# Substitutions in an antibody against a Lysobacter DUF4279 protein

The target was a DUF4279 domain-containing protein from Lysobacter: MHQGEVYFRIWGDGFDPDLVTERTGLLPTRVARRGHPTPRHSAWVLSSGKIEGELIDVYALSNGLVAQLAEHTGTLRALIQEHDLSAVLQVVLRFSKDPAISMPAVGFESFTVAFLAGIGASIDVDTYQAG

The starting antibody Fv, numbered sequentially along each chain, was: VH: EVQLQQSGPELVKPGASVKMSCKASGYDFIRHFMHWVKQKPGQGLEWIGYILAYDDHAKYNEKFKGKATLTSDKSSSTAYMELSSLASEDSAVYYCARLNLHHGKAYWGQGTLVTVSA VL: NIMMTQSPSSLAVSAGEKVTMSCKSSQSLLLKDLGKNSLAWYQQKPGQSPKLLIYWASTRQSGVPDRFTGSGSGTDFTLTISSVQAEDLAVYYCHQYKRGHTFGGGTKLEIK

In silico complex, binder last:
Amino acid sequence: MHQGEVYFRIWGDGFDPDLVTERTGLLPTRVARRGHPTPRHSAWVLSSGKIEGELIDVYALSNGLVAQLAEHTGTLRALIQEHDLSAVLQVVLRFSKDPAISMPAVGFESFTVAFLAGIGASIDVDTYQAG
Amino acid sequence: EVQLQQSGPELVKPGASVKMSCKASGYDFIRHFMHWVKQKPGQGLEWIGYILAYDDHAKYNEKFKGKATLTSDKSSSTAYMELSSLASEDSAVYYCARLNLHHGKAYWGQGTLVTVSA
Amino acid sequence: NIMMTQSPSSLAVSAGEKVTMSCKSSQSLLLKDLGKNSLAWYQQKPGQSPKLLIYWASTRQSGVPDRFTGSGSGTDFTLTISSVQAEDLAVYYCHQYKRGHTFGGGTKLEIK
């Protein structure tokens, strides 16, 4: 079985993640709050959740996240610039070693790419072979 | 309809603590910040802090750290504020409010009068 | 922290007159990418809780009469009542919500 997760992460030094929740109305899956000395960064994360299966549909997972986020493009861009934040759409895949299971496709719809570009976000894909 | 019903007036002695409540109805309590605001008699409004029941995280105005403690109960849709080490300057009306100003929404409780008297 | 200063602290006018009151912030309330100012105005009548009148500096809340107008940007904001009615007797507060939350000291409006 493959494992996968797609999440959207906003992070930076010293910002309050509650601002994202307050201004968008979206509840995060998780937050990290800056500590002294660690963690150095605060973060706001909206995740698809961890999925296990023979098929990991990265298009569906990313589309689901972006459907929630896209109406907040202006608010998110303002927060990112006001607080000098970074934003990423993160894909994490752990591939089964079973040769009978096909590898998942990785790709993104034009709507997803346009949203991320509109807020200055990147895409990052981490791939691992299950143990 | 959104309603915030606060607990009744409190008459307390200096040095004591008081815990007041704000019961929310007509909306999803856990999804919205609950703010607390102080108003001394004949004076203006002063922000104390907020709590989000979703994760029980509270944020405070620095002036009220150590004085106010914000908690919530998801099952009863109720927010609480406890004031400790009461002194005469703590005599005020205390409001709870749901403030979603990015969306033009504001709902205020009726206020809880706290009177600190020897 | 963003400081808020209101003026005047009080004023009295006759019904039907125009009233203007000022709110100043120590830092800009403009969210440049949105083109909006994080500034609200409240009305508090005697014995009542505050009531939202204006948000985003100039957007009237639903049900607020047209005689209430919010204006200004950056650090300088104004609430104008074009023709004061008897029911407008209240204290008016501005409120910044860009970073944390700060209320102005209030402007008390009396009707002669």

All structures and outcomes below came from computation, and none was measured in an experiment.

## Step 1: heavy tyrosine 54 to phenylalanine, light leucine 34 to tyrosine

With these two substitutions, the antibody was predicted to bind far more weakly than the starting design, which remained the incumbent, or best design so far. Heavy Tyr54 had rested against target Leu27 and Pro28 and hydrogen-bonded to the Pro28 backbone, while light Leu34 lay against target Gly74 and Thr75.

The variant could not be placed reliably on the target. Phenylalanine lacks the hydroxyl for that hydrogen bond, and tyrosine may have been too bulky at light 34, so either could have contributed.

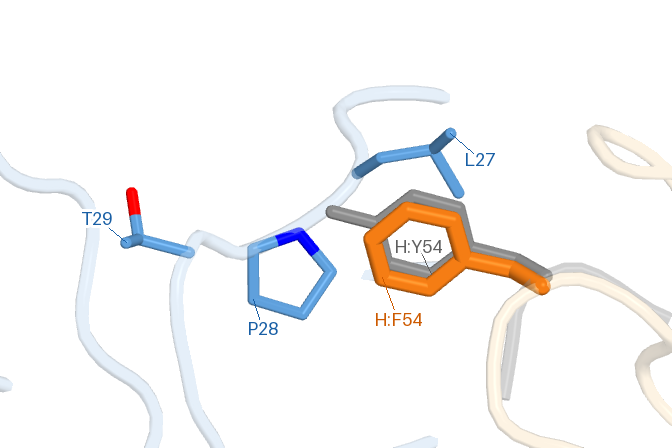
Heavy tyrosine 54 to phenylalanine is shown beside target Leu27, Pro28 and Thr29, with the old side chain gray, the new one orange and the target residues blue. Throughout, dashed lines are the polar contacts of just the one model drawn; the discussion ignores those that don't recur across predictions.

## Step 2: heavy phenylalanine 33 to lysine, heavy histidine 35 to asparagine, light leucine 34 to histidine

This trio was predicted to bind much more weakly and was discarded. Heavy Phe33 had covered target Asp18, Thr21 and Glu22, with heavy His35 grazing Glu22. Lysine might seem suited to those acidic residues, but no dependable binding mode emerged. Losing the nonpolar surfaces of heavy Phe33 and light Leu34 may have outweighed any charge attraction.

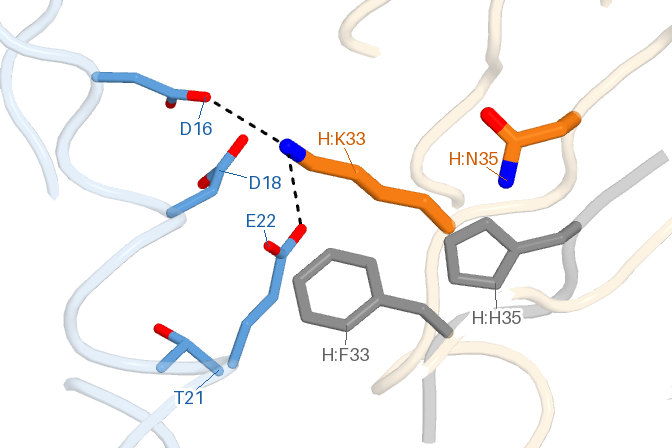
Heavy phenylalanine 33 to lysine and histidine 35 to asparagine appear with target Asp16, Asp18, Thr21 and Glu22.

## Step 3: light leucine 31 to tyrosine, light aspartate 33 to tryptophan

The incumbent stayed, as this pair was predicted to bind more weakly. Light Leu31 had only brushed target Arg23 and Glu82, and light Asp33 had sat against target Ala78. Two large rings may have crowded these helical residues, although the new geometry was too uncertain to tell.

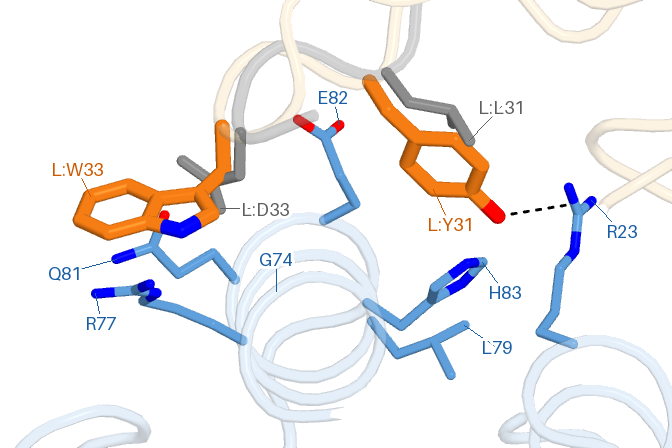
Light leucine 31 to tyrosine and aspartate 33 to tryptophan are drawn with target residues including Arg23, Arg77, Gln81 and Glu82.

## Step 4: heavy phenylalanine 33 to isoleucine, light leucine 34 to glycine

Predicted binding was far weaker, and neither substitution was kept. No trustworthy structure resulted, but both changes removed packing surface. Isoleucine lacks the flat ring that had covered target Asp18, Thr21 and Glu22, and glycine has no side chain to offer target Gly74 and Thr75.

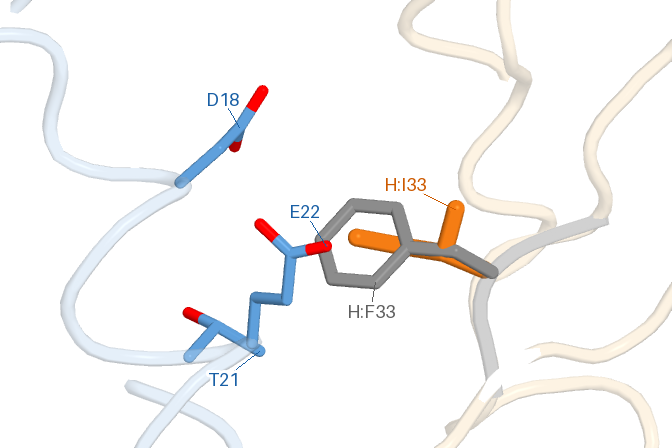
Heavy phenylalanine 33 to isoleucine is overlaid on the earlier design's pose, near target Asp18, Thr21 and Glu22.

## Step 5: heavy lysine 59 to tyrosine, light lysine 98 to serine

The variant was predicted to bind much more weakly and was set aside. Heavy Lys59 had formed a salt bridge with target Asp16, which neutral tyrosine cannot reproduce. Light Lys98 had made a backbone hydrogen bond with target Arg23, whose fate was unclear because the variant's placement was uncertain. Removing two positive charges may also have reduced attraction to this acid-rich site.

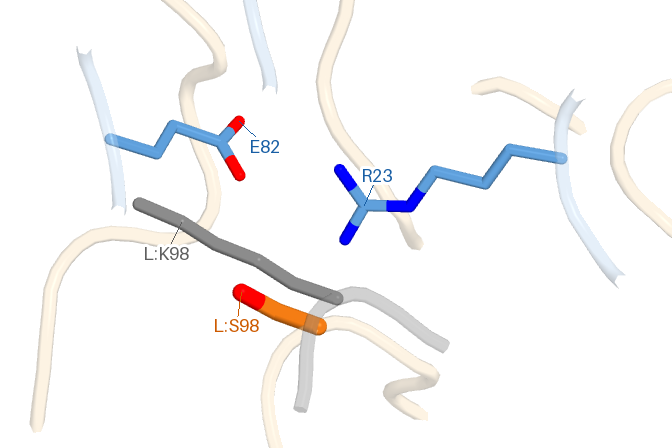
Light lysine 98 to serine is shown with target Arg23 and Glu82.

## Step 6: heavy histidine 103 to phenylalanine, light tyrosine 97 to histidine

This design was predicted to bind far more tightly and became the incumbent. Heavy His103 had scarcely reached target Arg23 and Thr24, whereas Phe103 settled against both and against target Gly25. Light Tyr97 had lacked a steady contact, and His97 just grazed target Arg23. Elsewhere, light Leu31 now packed against target Arg23, and light Leu34 gained target Ala78.

A nonpolar ring plausibly suited the end of this target helix better than histidine did, but the two substitutions were not tested separately.

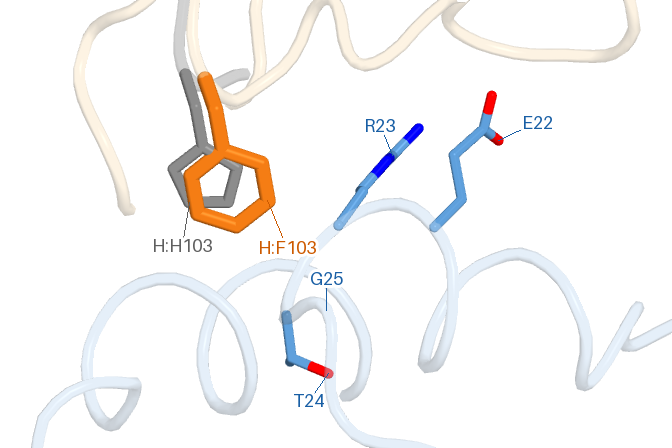
Heavy histidine 103 to phenylalanine appears beside target Glu22, Arg23, Thr24 and Gly25.

## Step 7: heavy phenylalanine 33 to methionine, light serine 38 to glycine

Against the new incumbent, this pair was predicted to bind far more weakly and was dropped. Its contacts could not be established. Flexible methionine may have been a poor replacement for the rigid ring over target Asp18, Thr21 and Glu22. Light Ser38 had made no stable target contact, though glycine could have loosened its loop.

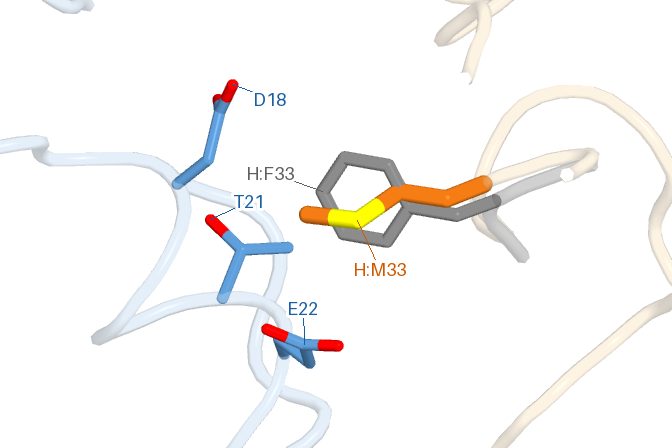
Heavy phenylalanine 33 to methionine is superimposed on the earlier design's pose, with target Asp18, Thr21 and Glu22.

## Step 8: heavy arginine 31 to tyrosine, heavy phenylalanine 103 to proline, light leucine 31 to tyrosine

A large loss in predicted binding left the incumbent in place. Heavy Arg31 had leaned on target Leu27, and heavy Phe103 and light Leu31 had both met target Arg23. Proline removed an aromatic face and may have distorted the heavy CDR3 loop, but without a reliable complex the tyrosines remained suspects too.

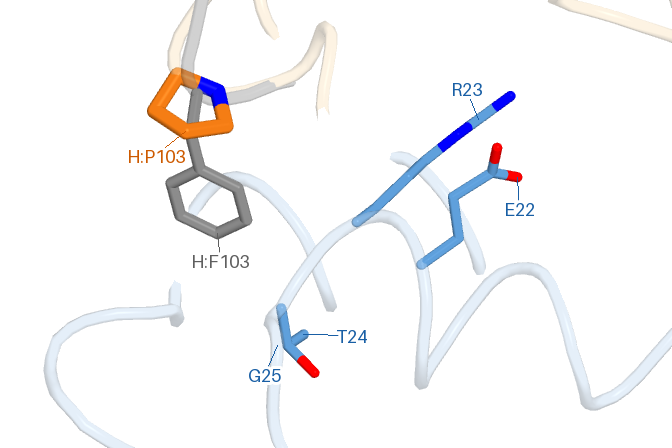
Heavy phenylalanine 103 to proline is laid onto the earlier design's pose, beside target Glu22 through Gly25.

## Step 9: heavy tyrosine 54 to histidine, light aspartate 33 to glutamate, light histidine 101 to tyrosine

The resulting antibody was predicted to bind more tightly, and all three substitutions were carried forward. Heavy His54 kept the contact with target Leu27 and the hydrogen bond to the target Pro28 backbone, though it no longer packed against that proline. Light Asp33 had by now touched target Arg77 and Ala78; Glu33 retained both, reached target Gln81 and formed a salt bridge with Arg77. Where light His101 had only skimmed target Glu22, Tyr101 lay against it and made a hydrogen bond.

The longer light-chain side chains probably brought polar groups within reach of their partners, although no single substitution could be credited.

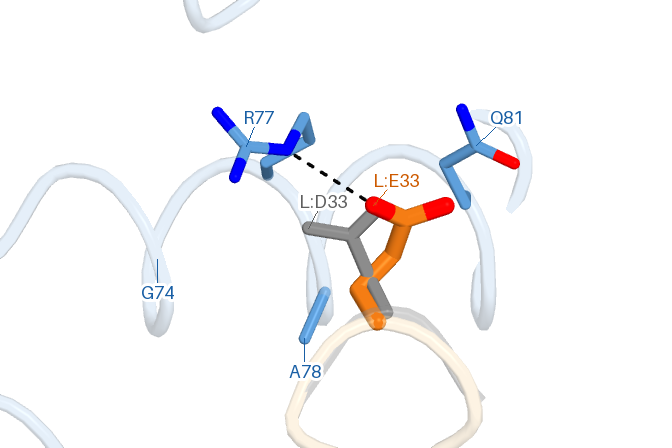
Light aspartate 33 to glutamate is drawn with target Gly74, Arg77, Ala78 and Gln81.

## Step 10: heavy histidine 54 to tyrosine, heavy phenylalanine 103 to histidine, light tyrosine 101 to histidine

With three starting residues restored, the design was predicted to bind much more weakly, so the incumbent stood. Heavy Tyr54 made the same contacts as His54. Heavy His103, however, fell back to marginal contact with target Arg23 and Thr24, and light His101 lost the hydrogen bond and packing with target Glu22. Those two reversions were therefore the likelier causes.

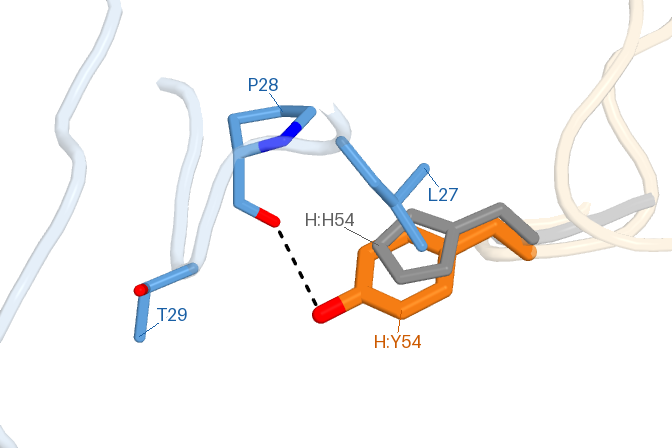
Heavy histidine 54 to tyrosine is shown near target Leu27, Pro28 and Thr29.

## Step 11: heavy leucine 52, heavy phenylalanine 103 and light leucine 31, each to isoleucine

Far weaker binding was predicted, and the isoleucines were rejected. Heavy Leu52 had lightly touched target Thr21 and Leu27, while the other two residues had packed against target Arg23. The variant found no convincing placement. Isoleucine is also hydrophobic but branches close to the backbone, which suggested that shape mattered at one or more of these positions.

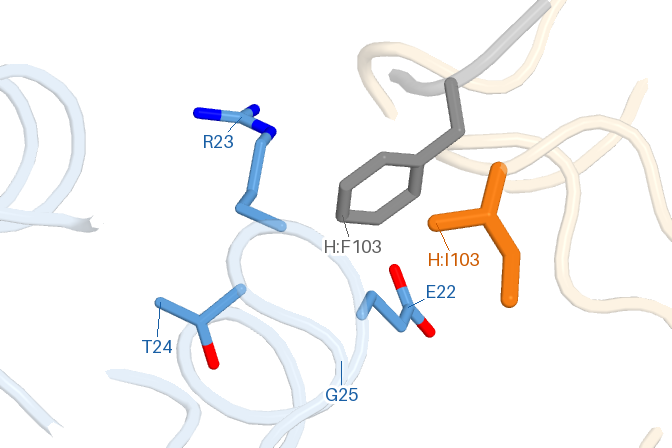
Heavy phenylalanine 103 to isoleucine appears with target Glu22 through Gly25.

## Step 12: heavy histidine 102 to phenylalanine, light glycine 35 to lysine

Predicted to bind more tightly, this variant took over as the incumbent. Heavy Phe102 rested on target Arg23 as His102 had, and light 35 made no lasting target contact before or after. The contacts thus did not explain the gain. Phenylalanine may have offered the arginine a better aromatic face, or lysine may have acted indirectly.

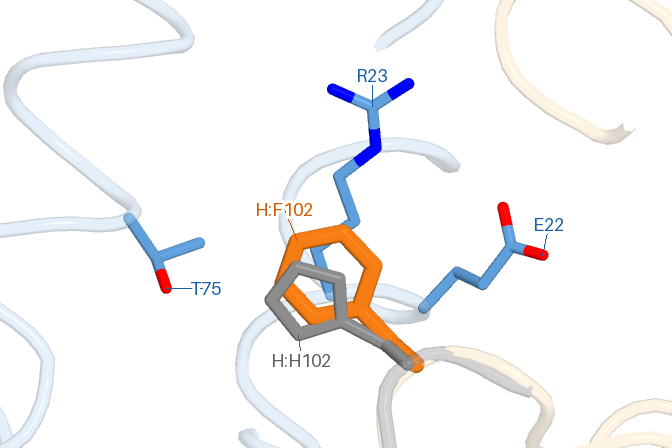
Heavy histidine 102 to phenylalanine is drawn beside target Glu22, Arg23 and Thr75.

## Step 13: heavy phenylalanine 33 to lysine, heavy histidine 54 to tyrosine, heavy phenylalanine 103 to asparagine

This combination was predicted to bind far more weakly and was not retained. Its arrangement on the target was unresolved. Since tyrosine at heavy 54 had preserved the contacts in step 10, the more probable cause was replacing the two phenylalanines along the target's Asp18 to Thr24 helix with polar side chains.

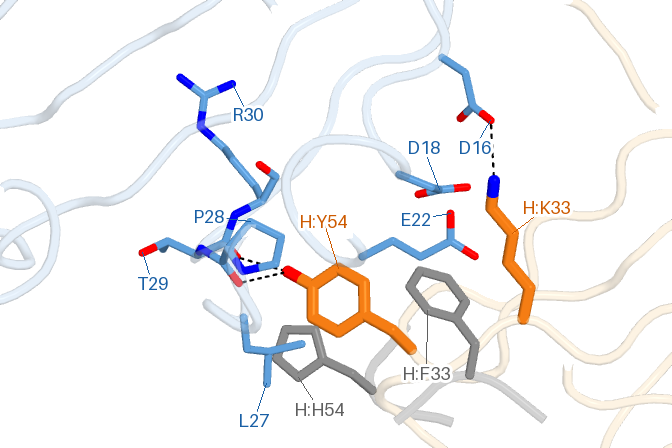
Heavy histidine 54 to tyrosine and phenylalanine 33 to lysine appear with target residues including Asp18, Glu22, Leu27 and Pro28.

## Step 14: light leucine 34 to serine, light tyrosine 101 to lysine

The incumbent held, because this pair was predicted to bind much more weakly. Light Ser34 lost leucine's contacts with target Gly74, Thr75 and Ala78. Light Lys101 formed a salt bridge with target Glu22 in place of tyrosine's hydrogen bond and packing. The new charge pair apparently did not repay the lost contacts.

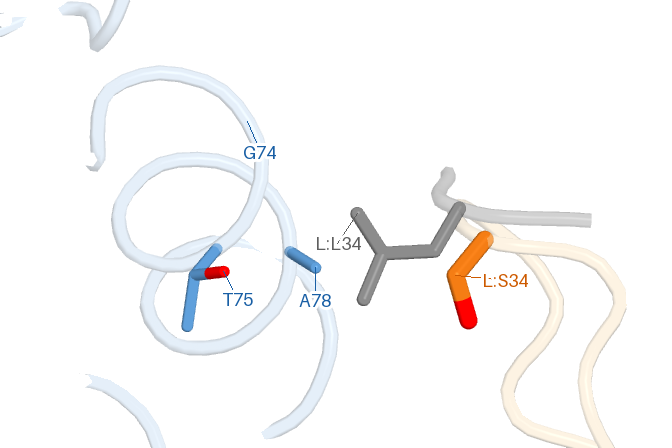
Light leucine 34 to serine is shown with target Gly74, Thr75 and Ala78.

## What the predictions favored

The best design came from step 12 and included the substitutions of steps 6 and 9. It had a confidently modelled interface and was predicted to bind far more tightly than the start.

Its sequence was: VH: EVQLQQSGPELVKPGASVKMSCKASGYDFIRHFMHWVKQKPGQGLEWIGYILAHDDHAKYNEKFKGKATLTSDKSSSTAYMELSSLASEDSAVYYCARLNLFFGKAYWGQGTLVTVSA VL: NIMMTQSPSSLAVSAGEKVTMSCKSSQSLLLKELKKNSLAWYQQKPGQSPKLLIYWASTRQSGVPDRFTGSGSGTDFTLTISSVQAEDLAVYYCHQHKRGYTFGGGTKLEIK

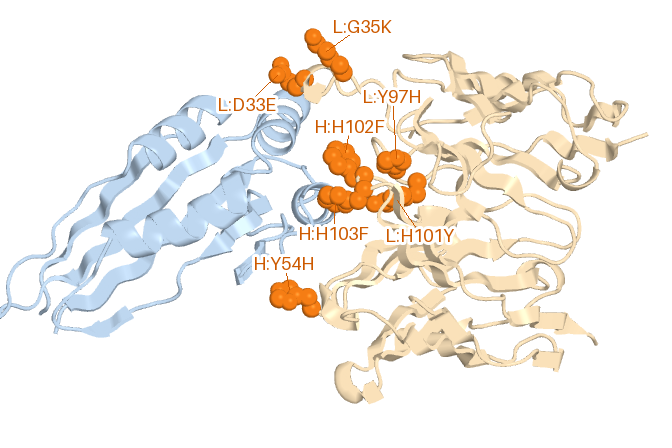
The whole final complex is shown with the target pale blue, the antibody pale orange and the side chains that differ from the start as orange spheres.

The predictions favored aromatic packing along the target helix from Asp18 to Thr24: phenylalanine at heavy 33, 102 and 103, with hydrogen-bonding tyrosines at heavy 50 and light 101. Leucine suited light 31, against target Arg23, and light 34, against target Gly74, Thr75 and Ala78.

Polar partners completed the modelled interface. Heavy Lys59 paired with target Asp16, heavy Asp55 and His57 (neither varied) with target Arg33, and light Glu33 with target Arg77. At heavy 54, either histidine or tyrosine supplied a hydrogen bond to the target Pro28 backbone.

The predictions disfavored variants that replaced heavy Phe33 or Phe103, exchanged either of those light-chain leucines, or traded packing for a complementary charge. Because every step combined substitutions, these preferences at individual positions remained inferences.